Target, a type II toxin-antitoxin RelE/ParE family toxin from a Deltaproteobacteria bacterium: MKITLTEAFQRDAKTLAAPEQAALLEVLLKIPASLKDLHRHQGLGLRKIHASGVFEARVGLGLRIVFGYRENEIFLHRVGTHEDVRRYLKSL

Starting binder, a 119-residue nanobody (VHH): QVQLVESGGGLVQAGGSLRLSCGASGTIDSIIFMGWYRQASGKQRELVASIFSNGLTLYADSVKGRFTISRDNAKNTVYLQMNSLKPEDTAVYYCKAFVSTADGANAYWGQGTQVTVSS

Backbone model:
Amino acid sequence: MKITLTEAFQRDAKTLAAPEQAALLEVLLKIPASLKDLHRHQGLGLRKIHASGVFEARVGLGLRIVFGYRENEIFLHRVGTHEDVRRYLKSL
Amino acid sequence: QVQLVESGGGLVQAGGSLRLSCGASGTIDSIIFMGWYRQASGKQRELVASIFSNGLTLYADSVKGRFTISRDNAKNTVYLQMNSLKPEDTAVYYCKAFVSTADGANAYWGQGTQVTVSS
Repeated sequence: MKITLTEAFQRDAKTLAAPEQAALLEVLLKIPASLKDLHRHQGLGLRKIHASGVFEARVGLGLRIVFGYRENEIFLHRVGTHEDVRRYLKSL
Repeated sequence: QVQLVESGGGLVQAGGSLRLSCGASGTIDSIIFMGWYRQASGKQRELVASIFSNGLTLYADSVKGRFTISRDNAKNTVYLQMNSLKPEDTAVYYCKAFVSTADGANAYWGQGTQVTVSS
């Protein structure tokens, strides 16, 4: 499984507080398994949010991670609030 | 299986420095990231620093500017340079690695190395 980080994601991740960064790392471990069985890790709230193959998952209580998934490769796009995700989706 | 071996812990006076090392060995396809966690007596384990395969680093606020994480890709080894140590940095430091597999990713923990900072 290949995981690619965009510059936007890297900037987002660096702005997170330490507990949020820890939660992000734990979520990254769980995403590969959850993509194979969407019911396996329902605590992540993993779902497809755009027809182009964009997904979201929960990070802690107030954050979401946005990523693309295709051909056993994950592309991390953003991590931020629900409003940040809405804004990202409008830009697609 | 992957094994993580930590070294470099010890006793140091406040203001001093230590360098921790963690080598990963075994059947390794690729490492997604490696990092350091610490647990002080009576407290929860907390993230200290992590480094991704692409070089992205993340730090706890309490260690920014004092600690530096780095890696040697050829040796699957991560280092934590700990400068300006304070008594509050006293803890067992654990190495963690997230390793890619055919089925996803797995986490591995080291056994820990004690760091004690005396005032």

Numbering runs sequentially along each chain and follows no antibody scheme. Every structure and every effect on binding described here is computed, not measured.

The site is mostly helical. The target's L25, L28 and L29 form a hydrophobic patch with strand residues I3 and L5, accompanied by polar Q10, K14, Q21, E26 and K36. At the start, the binder's CDR1 meets target I3 and L25, while CDR2 spreads over L5, Q10, A13, K14, Q21, L25 and L28. CDR3 reaches target M1, E26, L29 and K36, and framework residue L47 rests on target Q21, A22 and L25.

Each mutant carries one swap in the parent sequence, meaning the best binder design so far.

## Mutant 1: N106D

After N106D, the binder is predicted to hold the target about as tightly as the parent sequence does. Neither asparagine nor aspartate at this CDR3 position keeps a lasting contact with the target, so the new charge probably has little to act on. The swap is not kept.

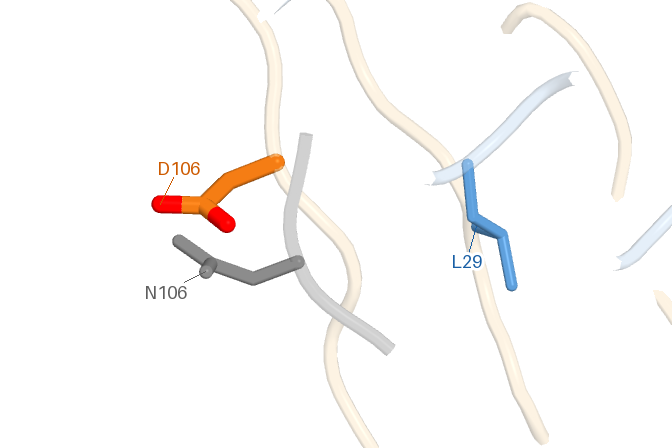
N106D near target L29, with the old side chain in gray, the new one in orange and the target in blue. Only one of the repeated predictions is pictured each time, with dashes for its possible hydrogen bonds; a bond that most other predictions lack is treated as absent in the text.

## Mutant 2: T57L

The T57L mutant is expected to bind on par with the parent sequence. In CDR2, T57 only grazes target K14, and leucine finds no stable partner. The binder's neighboring L58 trades target A13 for L25, apparently an even exchange. T57 stays.

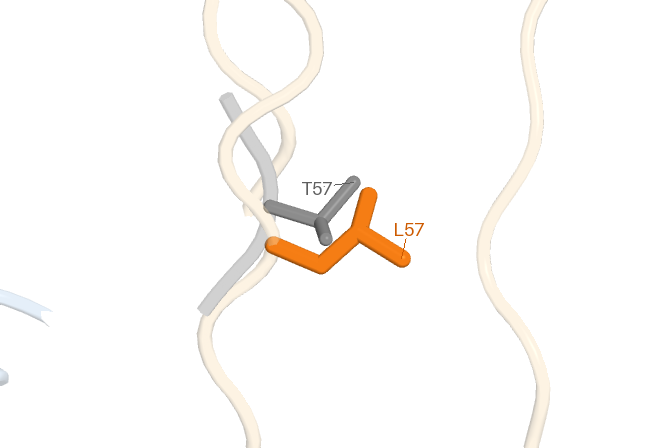
T57L, with no target residue close enough to draw.

## Mutant 3: K96Y

Modelled with the target, the K96Y mutant seems a weaker binder than the parent sequence. K96 in CDR3 forms a salt bridge with target E26, whereas the tyrosine mutant cannot be placed reliably. Losing the charge pair is the likely cause, since a neutral ring cannot replace it. K96 stays.

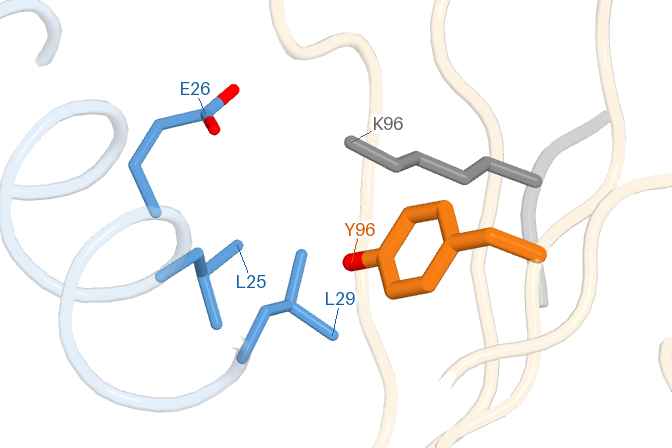
K96Y with target L25, E26 and L29.

## Mutant 4: L58Y

Given L58Y, the mutant is expected to fall far short of the parent sequence in binding. L58 in CDR2 sits against target A13 and Q21, and with tyrosine no dependable binding mode emerges. This spot may need a compact nonpolar side chain, which a long, hydroxyl-tipped ring is not. The swap is dropped.

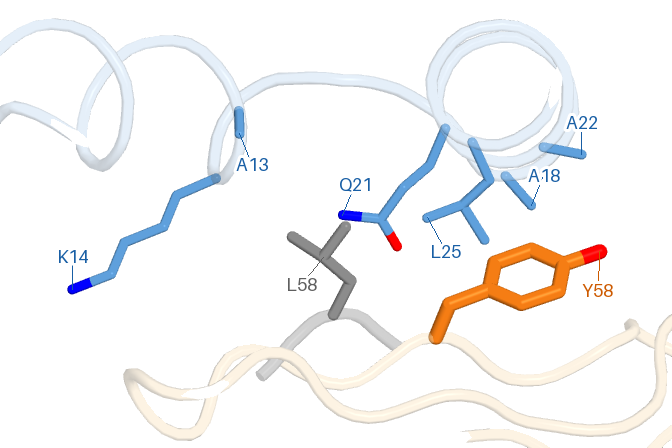
L58Y with target A13, K14, A18, Q21, A22 and L25.

## Mutant 5: Y59H

With Y59H in place, predicted binding is about the same as for the parent sequence. Y59 in CDR2 brushes target Q21, and histidine brushes both A18 and Q21. Such light contact may explain why either ring serves. The parent sequence is unchanged.

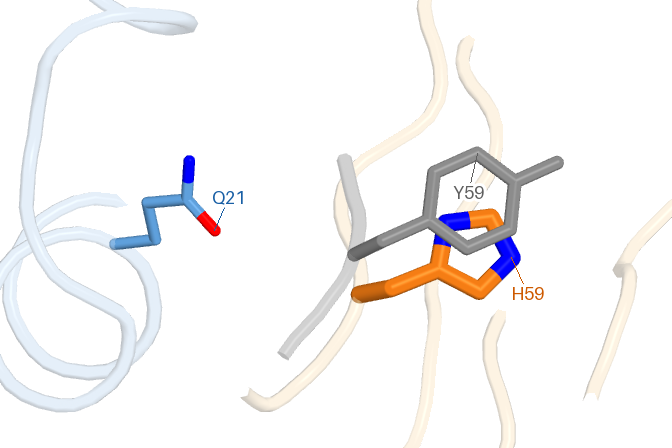
Y59H with target Q21.

## Mutant 6: F33Y

After F33Y, the modelled binder grips the target about as firmly as the parent sequence does. The CDR1 ring still lies against target L25, and its new hydroxyl hydrogen-bonds to that residue's backbone. The bond may only repay the cost of stripping water from the hydroxyl. F33 stays.

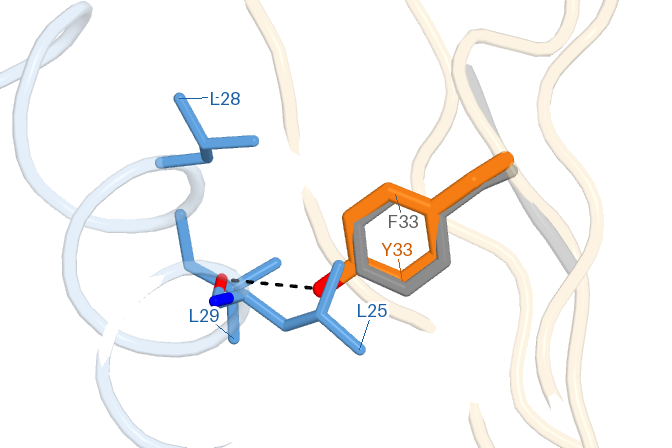
F33Y with target L25, L28 and L29.

## Mutant 7: D103Y

The D103Y mutant is predicted to bind on a level with the parent sequence. D103 in CDR3 hydrogen-bonds through its backbone to target K36, while tyrosine only skims that residue. Neither the bond nor the negative charge seems to matter much. The swap is not kept.

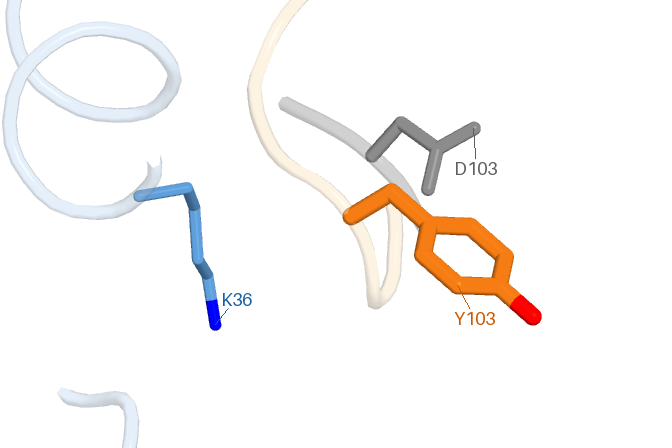
D103Y with target K36.

## Mutant 8: L58E

In the modelled complex, L58E looks like a much weaker binder than the parent sequence. Leucine's packing against target A13 and Q21 gives way to an uncertain placement, even though target K14 is nearby as a possible charge partner. Together with L58Y, this suggests that the position needs both leucine's shape and its nonpolar character. L58 stays.

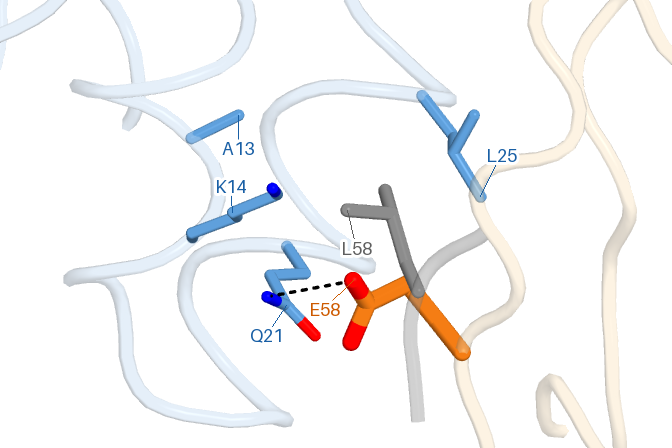
L58E with target A13, K14, Q21 and L25.

## Mutant 9: F98I

Given F98I, the mutant is expected to surpass the parent sequence in binding by a wide margin. F98 in CDR3 leans on target L29, while isoleucine leans on L25. The backbone of binder Y59 gains a hydrogen bond to target Q21. Meanwhile binder I32 leaves target I3, binder F52 leaves target L28, and binder S100 loses its bond to the target's M1 backbone.

The smaller, branched side chain may let the binder seat better against the helix, though the contacts alone do not explain so large a gain. F98I enters the parent sequence.

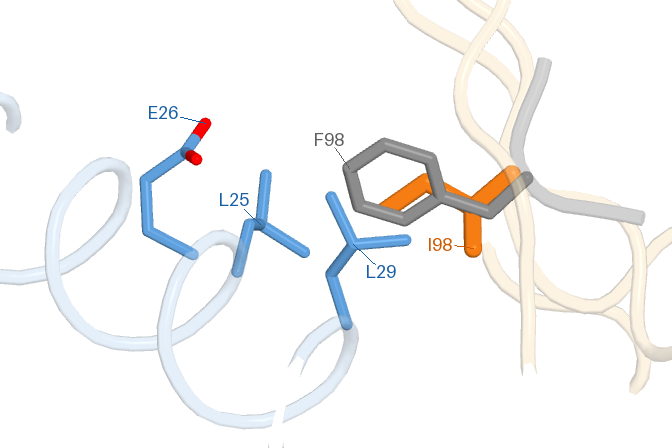
F98I with target L25, E26 and L29.

## Mutant 10: Y59L

With Y59L in place, the binder is predicted to bind worse than the parent sequence. The backbone hydrogen bond from position 59 to target Q21 fades to a glancing contact, although binder I32 regains target I3. Histidine is tolerated in the earlier parent sequence, so a ring here may help position the CDR2 backbone. Y59 stays.

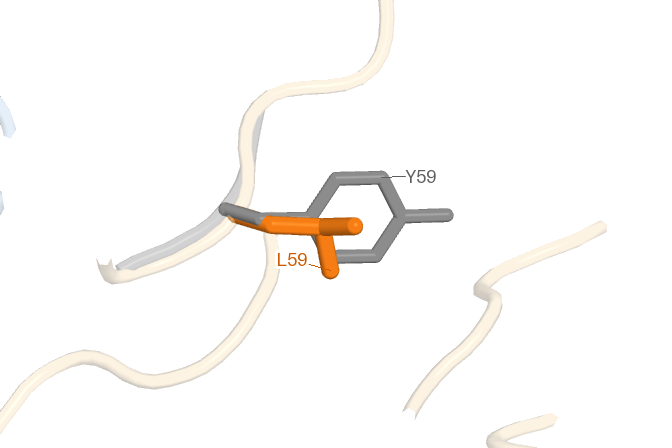
Y59L, with no target residue near enough to show.

## Mutant 11: F52I

After F52I, the binder is computed to hold the target far more loosely than the parent sequence does. F52 in CDR2 spans target L5 and L25, and the mutant settles into no trustworthy arrangement. Isoleucine probably lacks the reach to bridge strand and helix, so the exchange that helps at position 98 does not transfer. F52 stays.

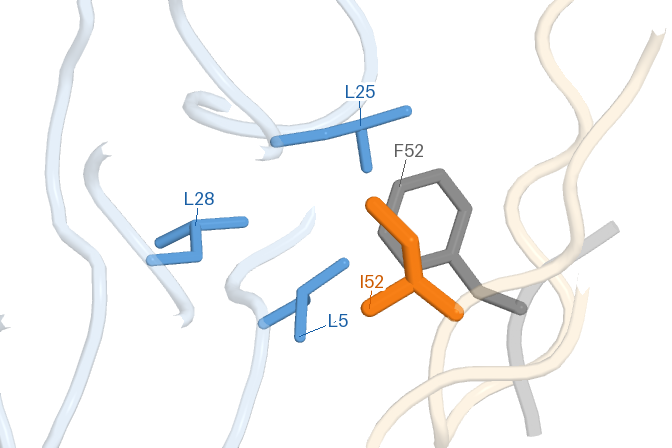
F52I with target L5, L25 and L28.

## Mutant 12: S100K

The S100K mutant is expected to show much weaker binding than the parent sequence. S100 in CDR3 lightly touches target M1, while lysine holds no consistent contact. The binder shifts on the target, and its T101 loses a backbone-to-backbone hydrogen bond with target M1. A long, charged side chain may not fit where the two backbones meet. The swap is dropped.

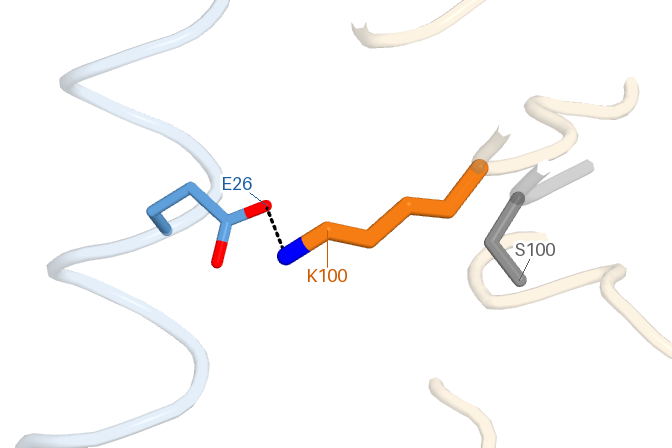
S100K with target E26, the old binder laid onto the new pose.

## Mutant 13: A105L

Modelled with the target, the A105L mutant seems a stronger binder than the parent sequence. A105 in CDR3 hardly reaches target L29, but leucine nestles among I3, L28, L29 and P32. Filling this hydrophobic patch probably accounts for the gain.

Binder I32 also returns to target I3, binder I98 adds target L29, and binder S100 again bonds to the target's M1 backbone. The bond from binder Y59 to target Q21 is lost. A105L joins F98I in the parent sequence.

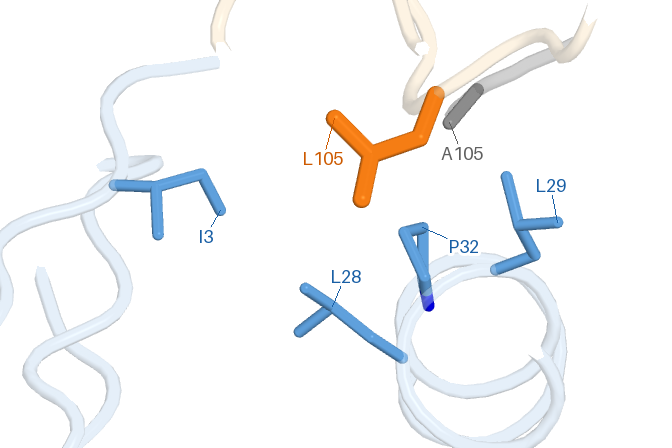
A105L with target I3, L28, L29 and P32.

## Mutant 14: N54D

Given N54D, predicted binding falls far below that of the parent sequence. N54 in CDR2 hydrogen-bonds to target Q10, and the mutant has no reliable placement. Aspartate is similar in size, so the likely trouble is the added charge or the loss of the amide's hydrogen-bond donor. N54 stays.

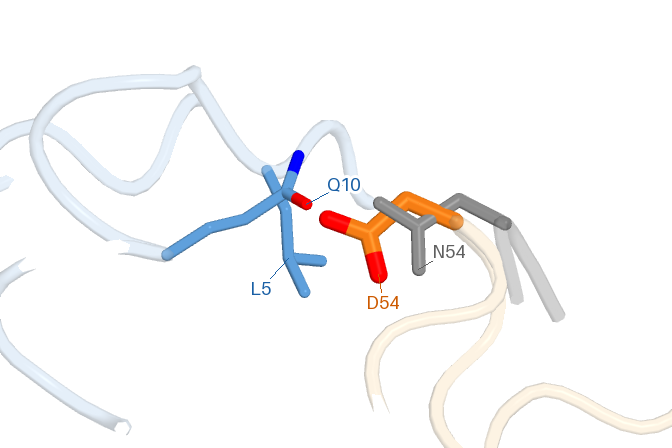
N54D with target L5 and Q10, the mutant laid onto the parent sequence's pose.

## Mutant 15: L56F

With L56F in place, the binder is predicted to bind better than the parent sequence. L56 in CDR2 lies against target Q10 and K14, and phenylalanine keeps both while also covering L5 and A13. The backbone bond from binder Y59 to target Q21 returns. The broader ring plausibly fills the space between strand and helix more fully. L56F is carried forward.

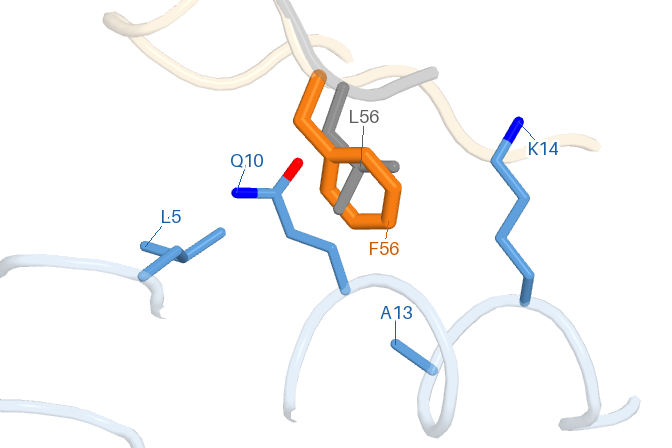
L56F with target L5, Q10, A13 and K14.

## Mutant 16: N54M

After N54M, the binder's predicted hold on the target is far looser than the parent sequence's. N54 now only grazes target L5 and Q10, yet methionine leaves the complex without a convincing arrangement. Those faint contacts do not explain the loss. Since aspartate also fares badly, the loop may depend on a small, neutral amide. N54 stays.

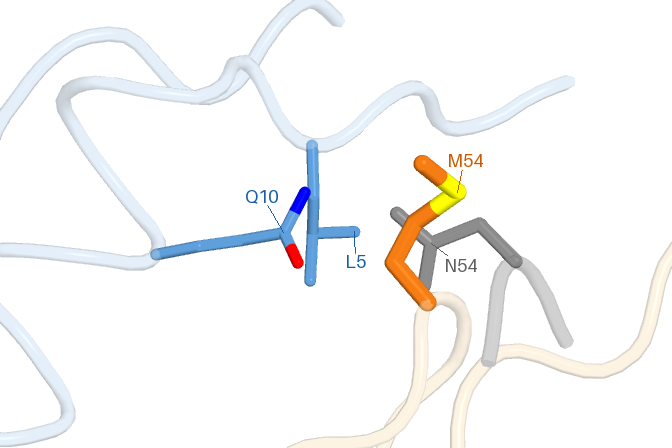
N54M with target L5 and Q10.

## Final design

The best design carries L56F, F98I and A105L. It is predicted to bind far better than the starting nanobody, and its interface is modelled with confidence.

Final sequence: QVQLVESGGGLVQAGGSLRLSCGASGTIDSIIFMGWYRQASGKQRELVASIFSNGFTLYADSVKGRFTISRDNAKNTVYLQMNSLKPEDTAVYYCKAIVSTADGLNAYWGQGTQVTVSS

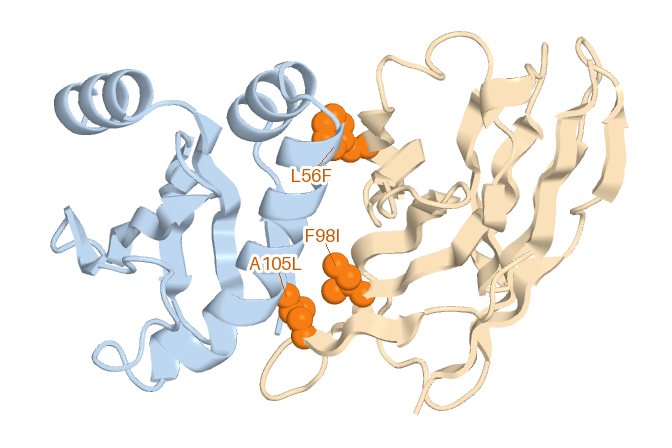
The whole final complex, with the target in pale blue, the binder in pale orange and the side chains changed by L56F, F98I and A105L as orange spheres.

## What this target wants

The predictions favor hydrophobic side chains sized to each part of the site. In CDR3, that means branched I98 on target L25 and L29, and L105 reaching target I3, L28, L29 and P32. In CDR2, it means aromatic F52 across target L5 and L25, aromatic F56 over target L5, Q10, A13 and K14, and compact L58 against target A13, K14 and Q21.

They also favor keeping the binder's positive K96 opposite target E26, a small S100 beside target M1, a neutral N54 near target Q10 and a ring at position 59. The swaps tried at binder positions 33, 57, 103 and 106 make little predicted difference.

The changes to avoid in the binder are tyrosine or glutamate at 58, isoleucine at 52, aspartate or methionine at 54 and lysine at 100, all with large predicted losses. Tyrosine at 96 and leucine at 59 carry smaller but clear predicted penalties.